# Designing a minibinder against a Bacillaceae DNA-binding protein

The target was a DNA-binding protein from Bacillaceae.

Target sequence: MEYEEFQNRINEFKQLEMTIPRYYEYIDDDIELTPNDIASIFQKDVKRVRCWFNPGLKHGALPSIDPTRHRCTGRQLKEWLFKRDLRSLMKDKKFMELR

Starting binder: SEIQEVRAYLLFKLRKLIKDEEMFQELADFVNELFEELDKIEDKEERKKFIKKIMKEIIEELKKLAKKYGASEELVKKGEEIINEAKEKLLKLQ

Backbone model:
């Protein structure tokens, strides 16, 4: 998902008064994060977080700034988390439409 | 949970401030341990007291780690501001 498309979807959620993912508000775009940082903050197993960078994931790999040592930007993490969570976020929108 | 969202906010802000990975990791481990204990408290008034107590402890740990890793007084001052902001967020949730 391109960053512009991600931002457009967030704006759509705001216009529909849907719940916006909280990580959008507290993760700065320019922060650089290692798997250890992400694991500590999200309280996940670091081995599981390292798998987020693997090619072949259903919703795409978390991009890395460095080909030899995994690191991502906060922007990349937010975009990846949004893609992973998109189906759950869309359930709220569909429920509201059926009302 | 909303408490866990404040914890994540606090740690992201501290990660941006604290560039030294080892210093950040030690502080994050301390913070995560305290927030785990906070989650176990069901009584609202006990939670408020515990929040005030642990945020002071996190500030003291920041100061201890700053001495250990040679961090500046400016870094400590900014860290205290971030920790106090998180404290206010937690108290509003109660």
């Amino acid at each position: 998902m391109e960053y512009e498309e991600f931002q457009n979807r967030i704006n759509e959620f705001k216009q529909l008064e849907m719940t916006i993912p909280r990580y959008y508000e507290y993760i700065d775009d320019d922060i650089e994060l290692t798997p250890n940082d992400i694991a500590s903050i999200f309280q996940k197993d670091v081995k599981r977080v390292r798998c987020w960078f693997n090619p072949g994931l259903k919703h795409g790999a978390l991009p890395s700034i460095d080909p030899t040592r995994h690191r991502c930007t906060g922007r990349q993490l937010k975009e990846w988390l949004f893609k992973r969570d998109l189906r759950s976020l869309m359930k709220d929108k569909k429920f509201m439409e059926l009302r | 949970s909303e408490i866990q969202e404040v914890r994540a906010y606090l740690l992201f802000k501290l990660r941006k401030l604290i560039k030294d990975e080892e210093m950040f990791q030690e502080l994050a481990d301390f913070v995560n341990e305290l927030f785990e204990e906070l989650d176990k408290i069901e009584d609202k008034e006990e939670r408020k007291k515990f929040i005030k107590k642990i945020m002071k402890e996190i500030i003291e740990e920041l100061k201890k780690l700053a001495k250990k890793y040679g961090a500046s007084e400016e870094l400590v001052k900014k860290g205290e501001e971030i920790i106090n902001e998180a404290k206010e967020k937690l108290l509003k949730l109660q």

All structures and binding effects described here were predicted by computation, and none was measured.

## The first helix near target Arg22 and Tyr26

The E5D+R15N change to the starting binder was predicted to hurt binding severely. Both positions lay in the binder's first helix, where Glu5 had formed a salt bridge with target Arg22, and Arg15 had paired with target Asp37 while resting against target Ile31. The mutant could not be placed reliably on the target. Shortening the acid and removing the positive charge may have disrupted both bridges, but their shares could not be separated. The starting design remained the current lead.

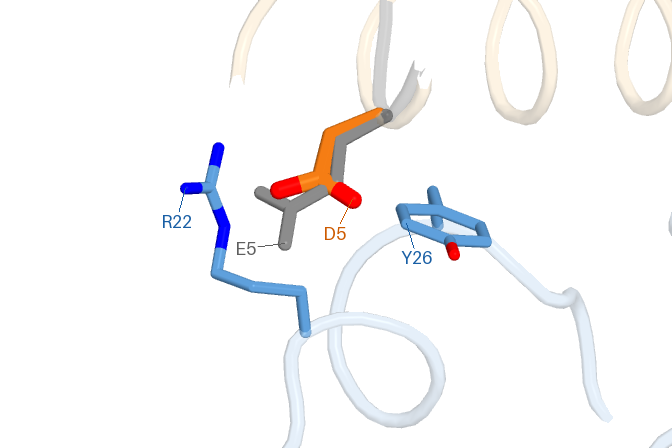
E5D near target Arg22 and Tyr26, overlaid on the earlier pose, with the old side chain gray, the new one orange and target residues blue. Dashes in these pictures mark polar contacts in a single prediction; the discussion ignores those that don't recur across predictions.

For binding to the target, Y9M+E33K was predicted to be beneficial. Binder Met9 lay against target Tyr26, as Tyr9 had, while position 33 in the binder's second helix made no lasting contact before or after. Binder Gln25 gained packing with target Asn36 and a hydrogen bond to target Asp37. Flexible methionine may have fitted the aromatic ring better, although neither replacement was tested alone. This mutant became the current lead, and both replacements were carried forward.

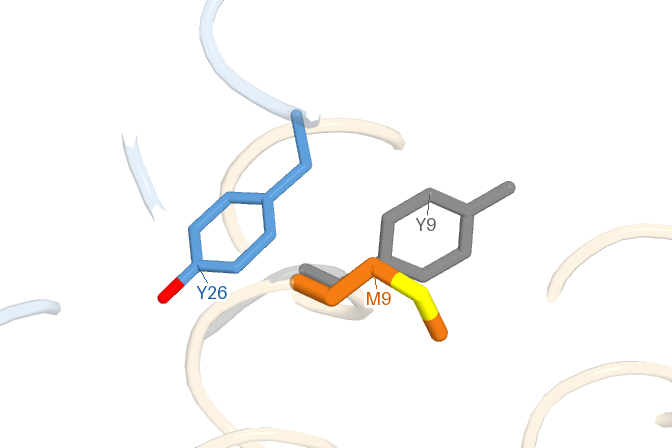
Y9M beside target Tyr26.

## The second and third helices

Mutant E21Y+F24L had a strongly unfavorable computed effect on binding. In the binder's second helix, Glu21 had only grazed target Thr34, whereas Phe24 had packed against target Ile41. No dependable bound arrangement emerged afterward. Leucine may have covered Ile41 less well than the ring did, but the bulky Tyr21 could also have been responsible. Neither replacement was kept.

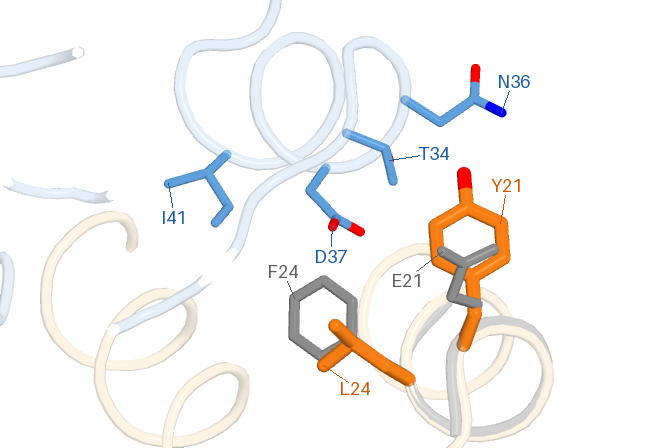
E21Y+F24L overlaid on the earlier pose, with target Thr34, Asn36, Asp37 and Ile41.

According to the model, R15F+F24Y likely diminished binding greatly, and the current lead stood. Binder Arg15 had contacted target Ile31 and Asp37, and binder Phe24 had met target Ile41, but the mutant's position on the target was uncertain. Phenylalanine could not supply the charge for a salt bridge, and tyrosine added a hydroxyl to a side chain that had served a nonpolar contact. Either could have been costly.

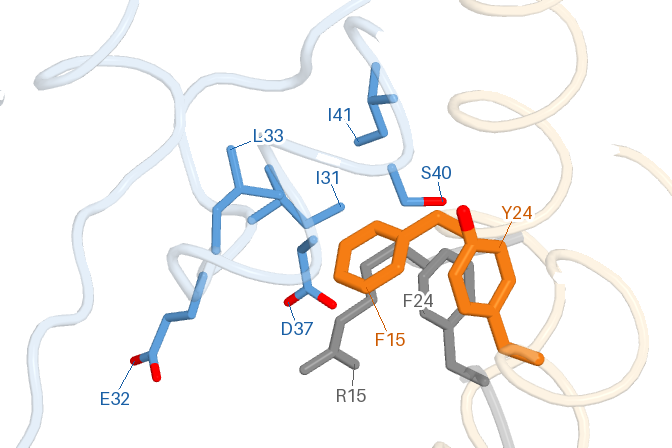
R15F+F24Y with target Ile31, Glu32, Leu33, Asp37, Ser40 and Ile41.

The E21Q change was predicted to be roughly neutral for binding. Where binder Glu21 had just brushed target Thr34, Gln21 formed hydrogen bonds with target Thr34 and Asp37. Meanwhile, binder Gln25 lost its own bond to Asp37 and its packing against target Asn36. The mutant seemed to trade one set of polar contacts for another, and it was not adopted.

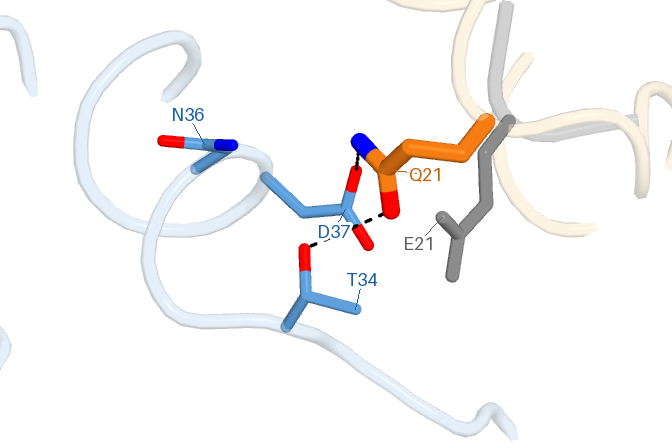
E21Q with target Thr34, Asn36 and Asp37.

For modelled binding to the target, E60K was essentially inconsequential. Position 60 sat in the binder's third helix, and neither glutamate nor lysine kept contact with the target. That separation probably explained why even a charge reversal mattered so little. The current lead retained Glu60.

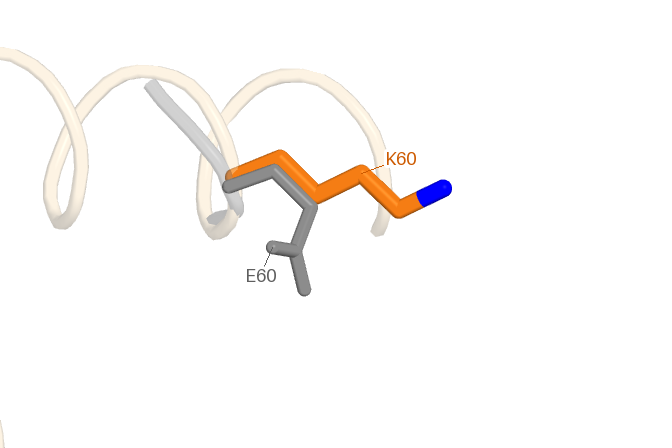
E60K, with no target residue close enough to be drawn.

## The nonpolar patch around target Ile41

Mutant F12W+K16R had a predicted effect that was highly unfavorable for binding. In the binder's first helix, Phe12 had nestled among target Tyr26, Ile27, Leu33, Ile41 and Phe42. Trp12 lost touch with Ile41 and Phe42, reached target Asp28 and Ile31, and hydrogen-bonded to the Tyr26 backbone. Binder Arg16 preserved the salt bridge that Lys16 had made with Asp28, and binder Arg7 and Arg15 gained bonds to the backbone of target Ser40 and Glu32, respectively. The added hydrogen bonds did not make a better design, perhaps because the larger ring fitted the patch poorly, though K16R may have contributed. Both replacements were dropped.

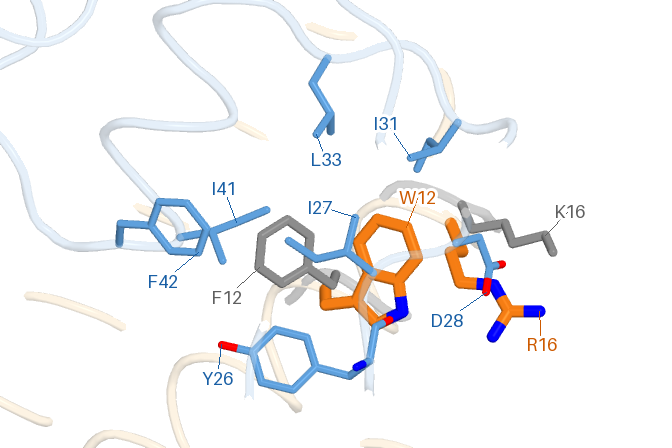
F12W+K16R among target Tyr26, Ile27, Asp28, Ile31, Leu33, Ile41 and Phe42.

From what the model indicated, L11N likely weakened binding a great deal. Binder Leu11, also in the first helix, had rested on target Ile41, and with asparagine there the complex had no trustworthy arrangement. A small polar amide was probably a poor partner for the hydrocarbon side chain of isoleucine. Leu11 stayed.

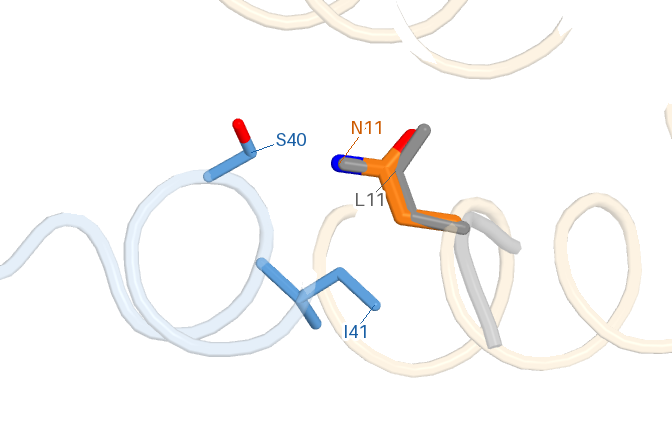
L11N overlaid on the earlier pose, beside target Ser40 and Ile41.

The L11W change was computed to hurt binding badly. Binder Trp11 still touched target Ile41, spread onto target Leu33, Asp37 and Ser40, and hydrogen-bonded to Ser40, as binder Arg7 and Asn32 also did through new bonds. However, binder Phe12 exchanged target Leu33 and Phe42 for Ile31, and binder Arg15 stopped packing against Asp37. The large ring apparently gained contacts at its neighbors' expense, suggesting that size mattered here as well as polarity. The current lead was unchanged.

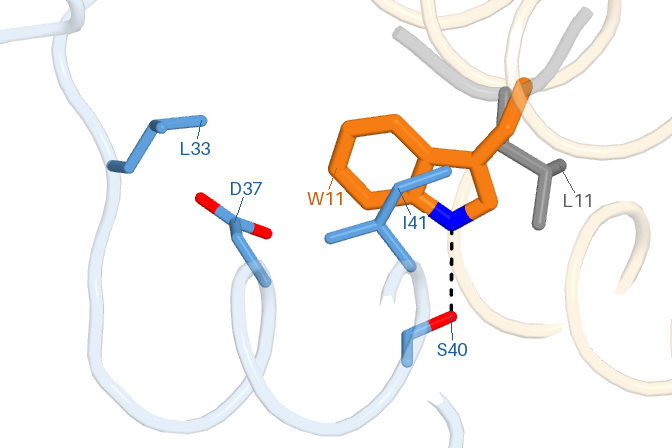
L11W with target Leu33, Asp37, Ser40 and Ile41.

For binding to the target, L11Y+K16D was predicted to be very harmful, and it was set aside. Binder Leu11 had covered target Ile41 and binder Lys16 had paired with target Asp28, but the mutant yielded no convincing complex. Tyrosine may have been too bulky, as tryptophan seemed to be, and Asp16 may have repelled Asp28. The pair did not distinguish these explanations.

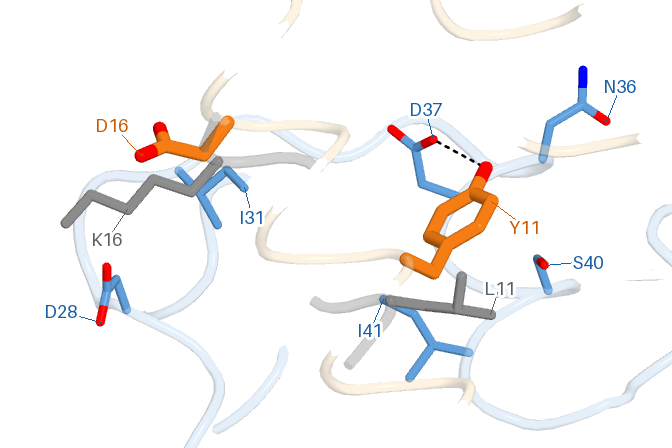
L11Y+K16D with target Asp28, Ile31, Asn36, Asp37, Ser40 and Ile41.

## The polar sites at target Arg22 and Ser40

Mutant E5Q had a sharply unfavorable modelled effect on binding. Binder Glu5 had packed against target Arg22 and formed a salt bridge with it, whereas the mutant could not be positioned with confidence. Because glutamine had nearly the same size but no charge, this result pointed to the salt bridge as important. The earlier E5D mutant hinted that reach mattered too, although R15N clouded that comparison. Glu5 was retained.

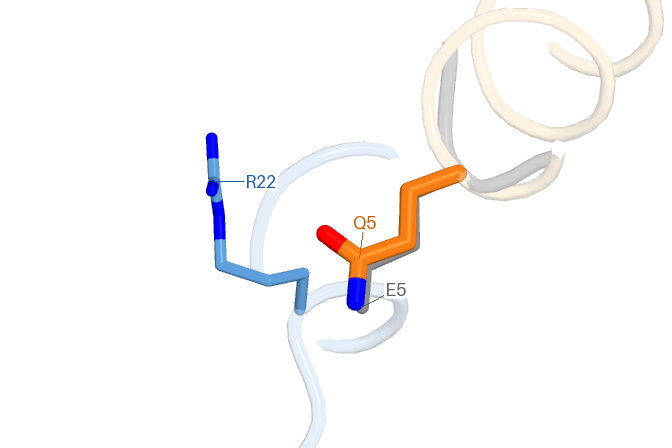
E5Q overlaid on the earlier pose, beside target Arg22.

By the model's account, A28D likely reduced binding drastically. Ala28, in the binder's second helix, had made only glancing contact with target Ser40, and no reliable placement was found with aspartate. There may have been too little room for a larger, charged group that needed water around it. Alanine stayed, showing that a faint contact did not always mark a freely replaceable position.

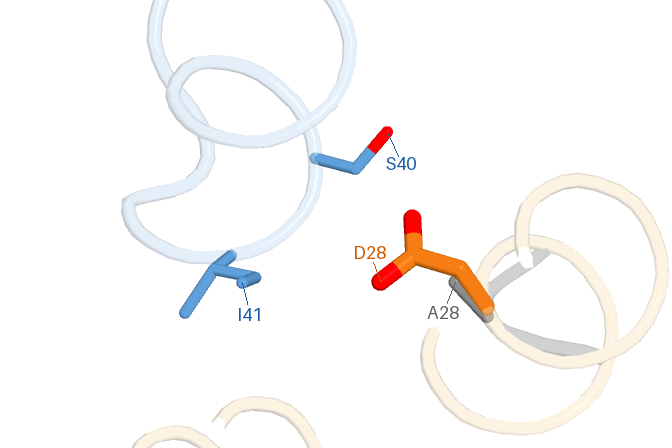
A28D overlaid on the earlier pose, near target Ser40 and Ile41.

## Binder position 12 and the surrounding contacts

The F12L change was predicted to help binding greatly. Binder Leu12 kept the contacts with target Tyr26, Ile27 and Ile41, gave up target Leu33 and Phe42, and added target Ile31. Binder Lys16 also regained a salt bridge with target Asp30 that had been present in the starting design. A compact, branched side chain may have settled into the nonpolar patch more comfortably than a rigid ring, letting the nearby charges meet. This mutant became the current lead.

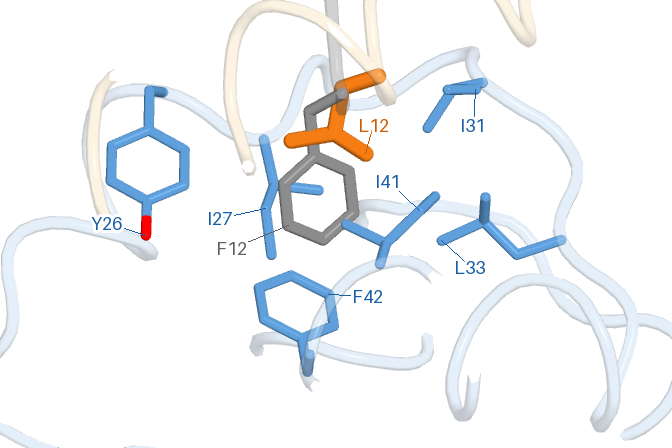
F12L among target Tyr26, Ile27, Ile31, Leu33, Ile41 and Phe42.

For predicted binding to the target, R7L+F24Y was severely harmful. Arg7, in the binder's first helix, had hydrogen-bonded to the backbone of target Ile41 and lain against target Gln43, which Leu7 scarcely reached. Binder Tyr24 lost the Ile41 packing of Phe24 and only skimmed target Asp37. Binder Leu11, Arg15 and Gln25 lost packing with target Ile41, Asp37 and Asn36, respectively, although binder Ala8 now met Ile41 and binder Asn32 gained a bond to target Ser40. The interface appeared to have shifted, but neither replacement could be blamed alone, and neither was kept.

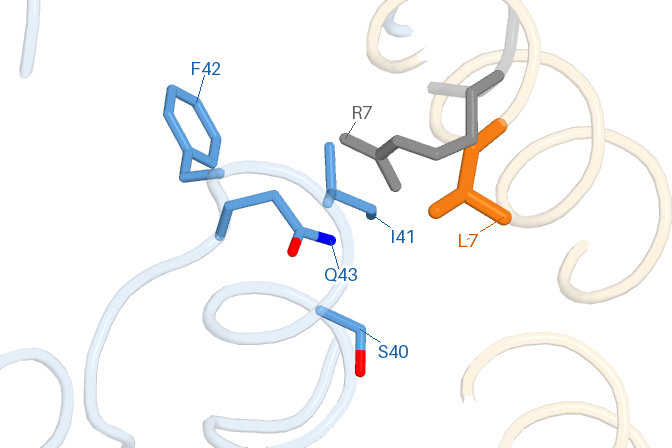
R7L with target Ser40, Ile41, Phe42 and Gln43.

Mutant L12P+E21L had an expected effect on binding that was deeply unfavorable. In the current lead, binder Leu12 occupied the nonpolar patch and binder Glu21 formed a salt bridge with target Arg69. The mutant had no well-defined bound position and was discarded. Proline, lacking a backbone amide hydrogen, may have distorted the first helix, while Leu21 offered no charge to Arg69.

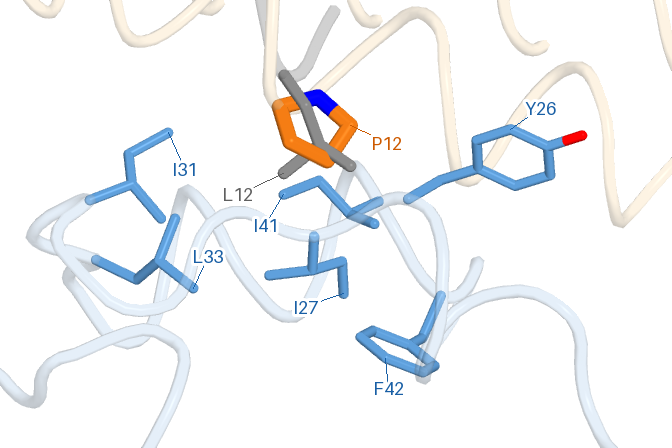
L12P among target Tyr26, Ile27, Ile31, Leu33, Ile41 and Phe42.

From what the model showed, L12R likely diminished binding by a wide margin. Binder Leu12 had packed against target Tyr26, Ile27, Ile31 and Ile41, and with arginine the binder found no convincing seat. Burying a long, charged side chain among these largely nonpolar residues was probably too costly. Leu12 remained.

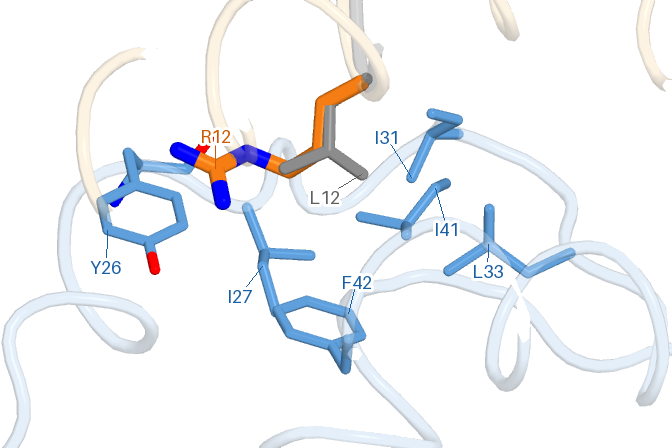
L12R overlaid on the earlier pose, among target Tyr26, Ile27, Ile31, Leu33, Ile41 and Phe42.

## The interface as a whole

The best design carried Y9M+F12L+E33K. It was predicted to bind far better than the starting design, and its interface was modelled with confidence.

Final binder: SEIQEVRAMLLLKLRKLIKDEEMFQELADFVNKLFEELDKIEDKEERKKFIKKIMKEIIEELKKLAKKYGASEELVKKGEEIINEAKEKLLKLQ

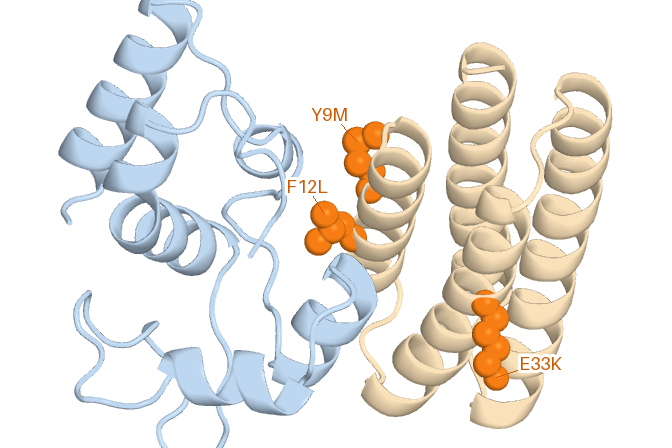
The final complex, with the target pale blue, the binder pale orange and side chains that differ from the start shown as orange spheres.

The predictions favored a binder with a closely fitted nonpolar center. Binder Ala8 and Met9 lay against target Tyr26, binder Leu11 and Phe24 covered target Ile41, and binder Leu12 spanned target Tyr26, Ile27, Ile31 and Ile41. The clearest preference was for a medium-sized nonpolar side chain, leucine, at binder positions 11 and 12.

Around that center, the favored design matched the target's charges. Binder Glu5 met target Arg22, binder Arg15 met target Asp37, binder Lys16 met target Asp28 and Asp30, and binder Glu21 met target Arg69. Single replacements supported the need for an acid at position 5, whereas position 21 tolerated glutamine in an earlier lead, and the basic residues were changed only alongside others. Binder Arg7, Gln25 and Asn32 supplied hydrogen bonds to the target helix running through Asn36 to Ile41.

The predictions argued against asparagine or a bulky ring at binder position 11, arginine at 12, aspartate at 28 and loss of charge at 5. Less certainly, since they came in paired replacements, they disfavored tryptophan or proline at 12 and any tested substitute for binder Arg7, Arg15, Lys16 or Phe24.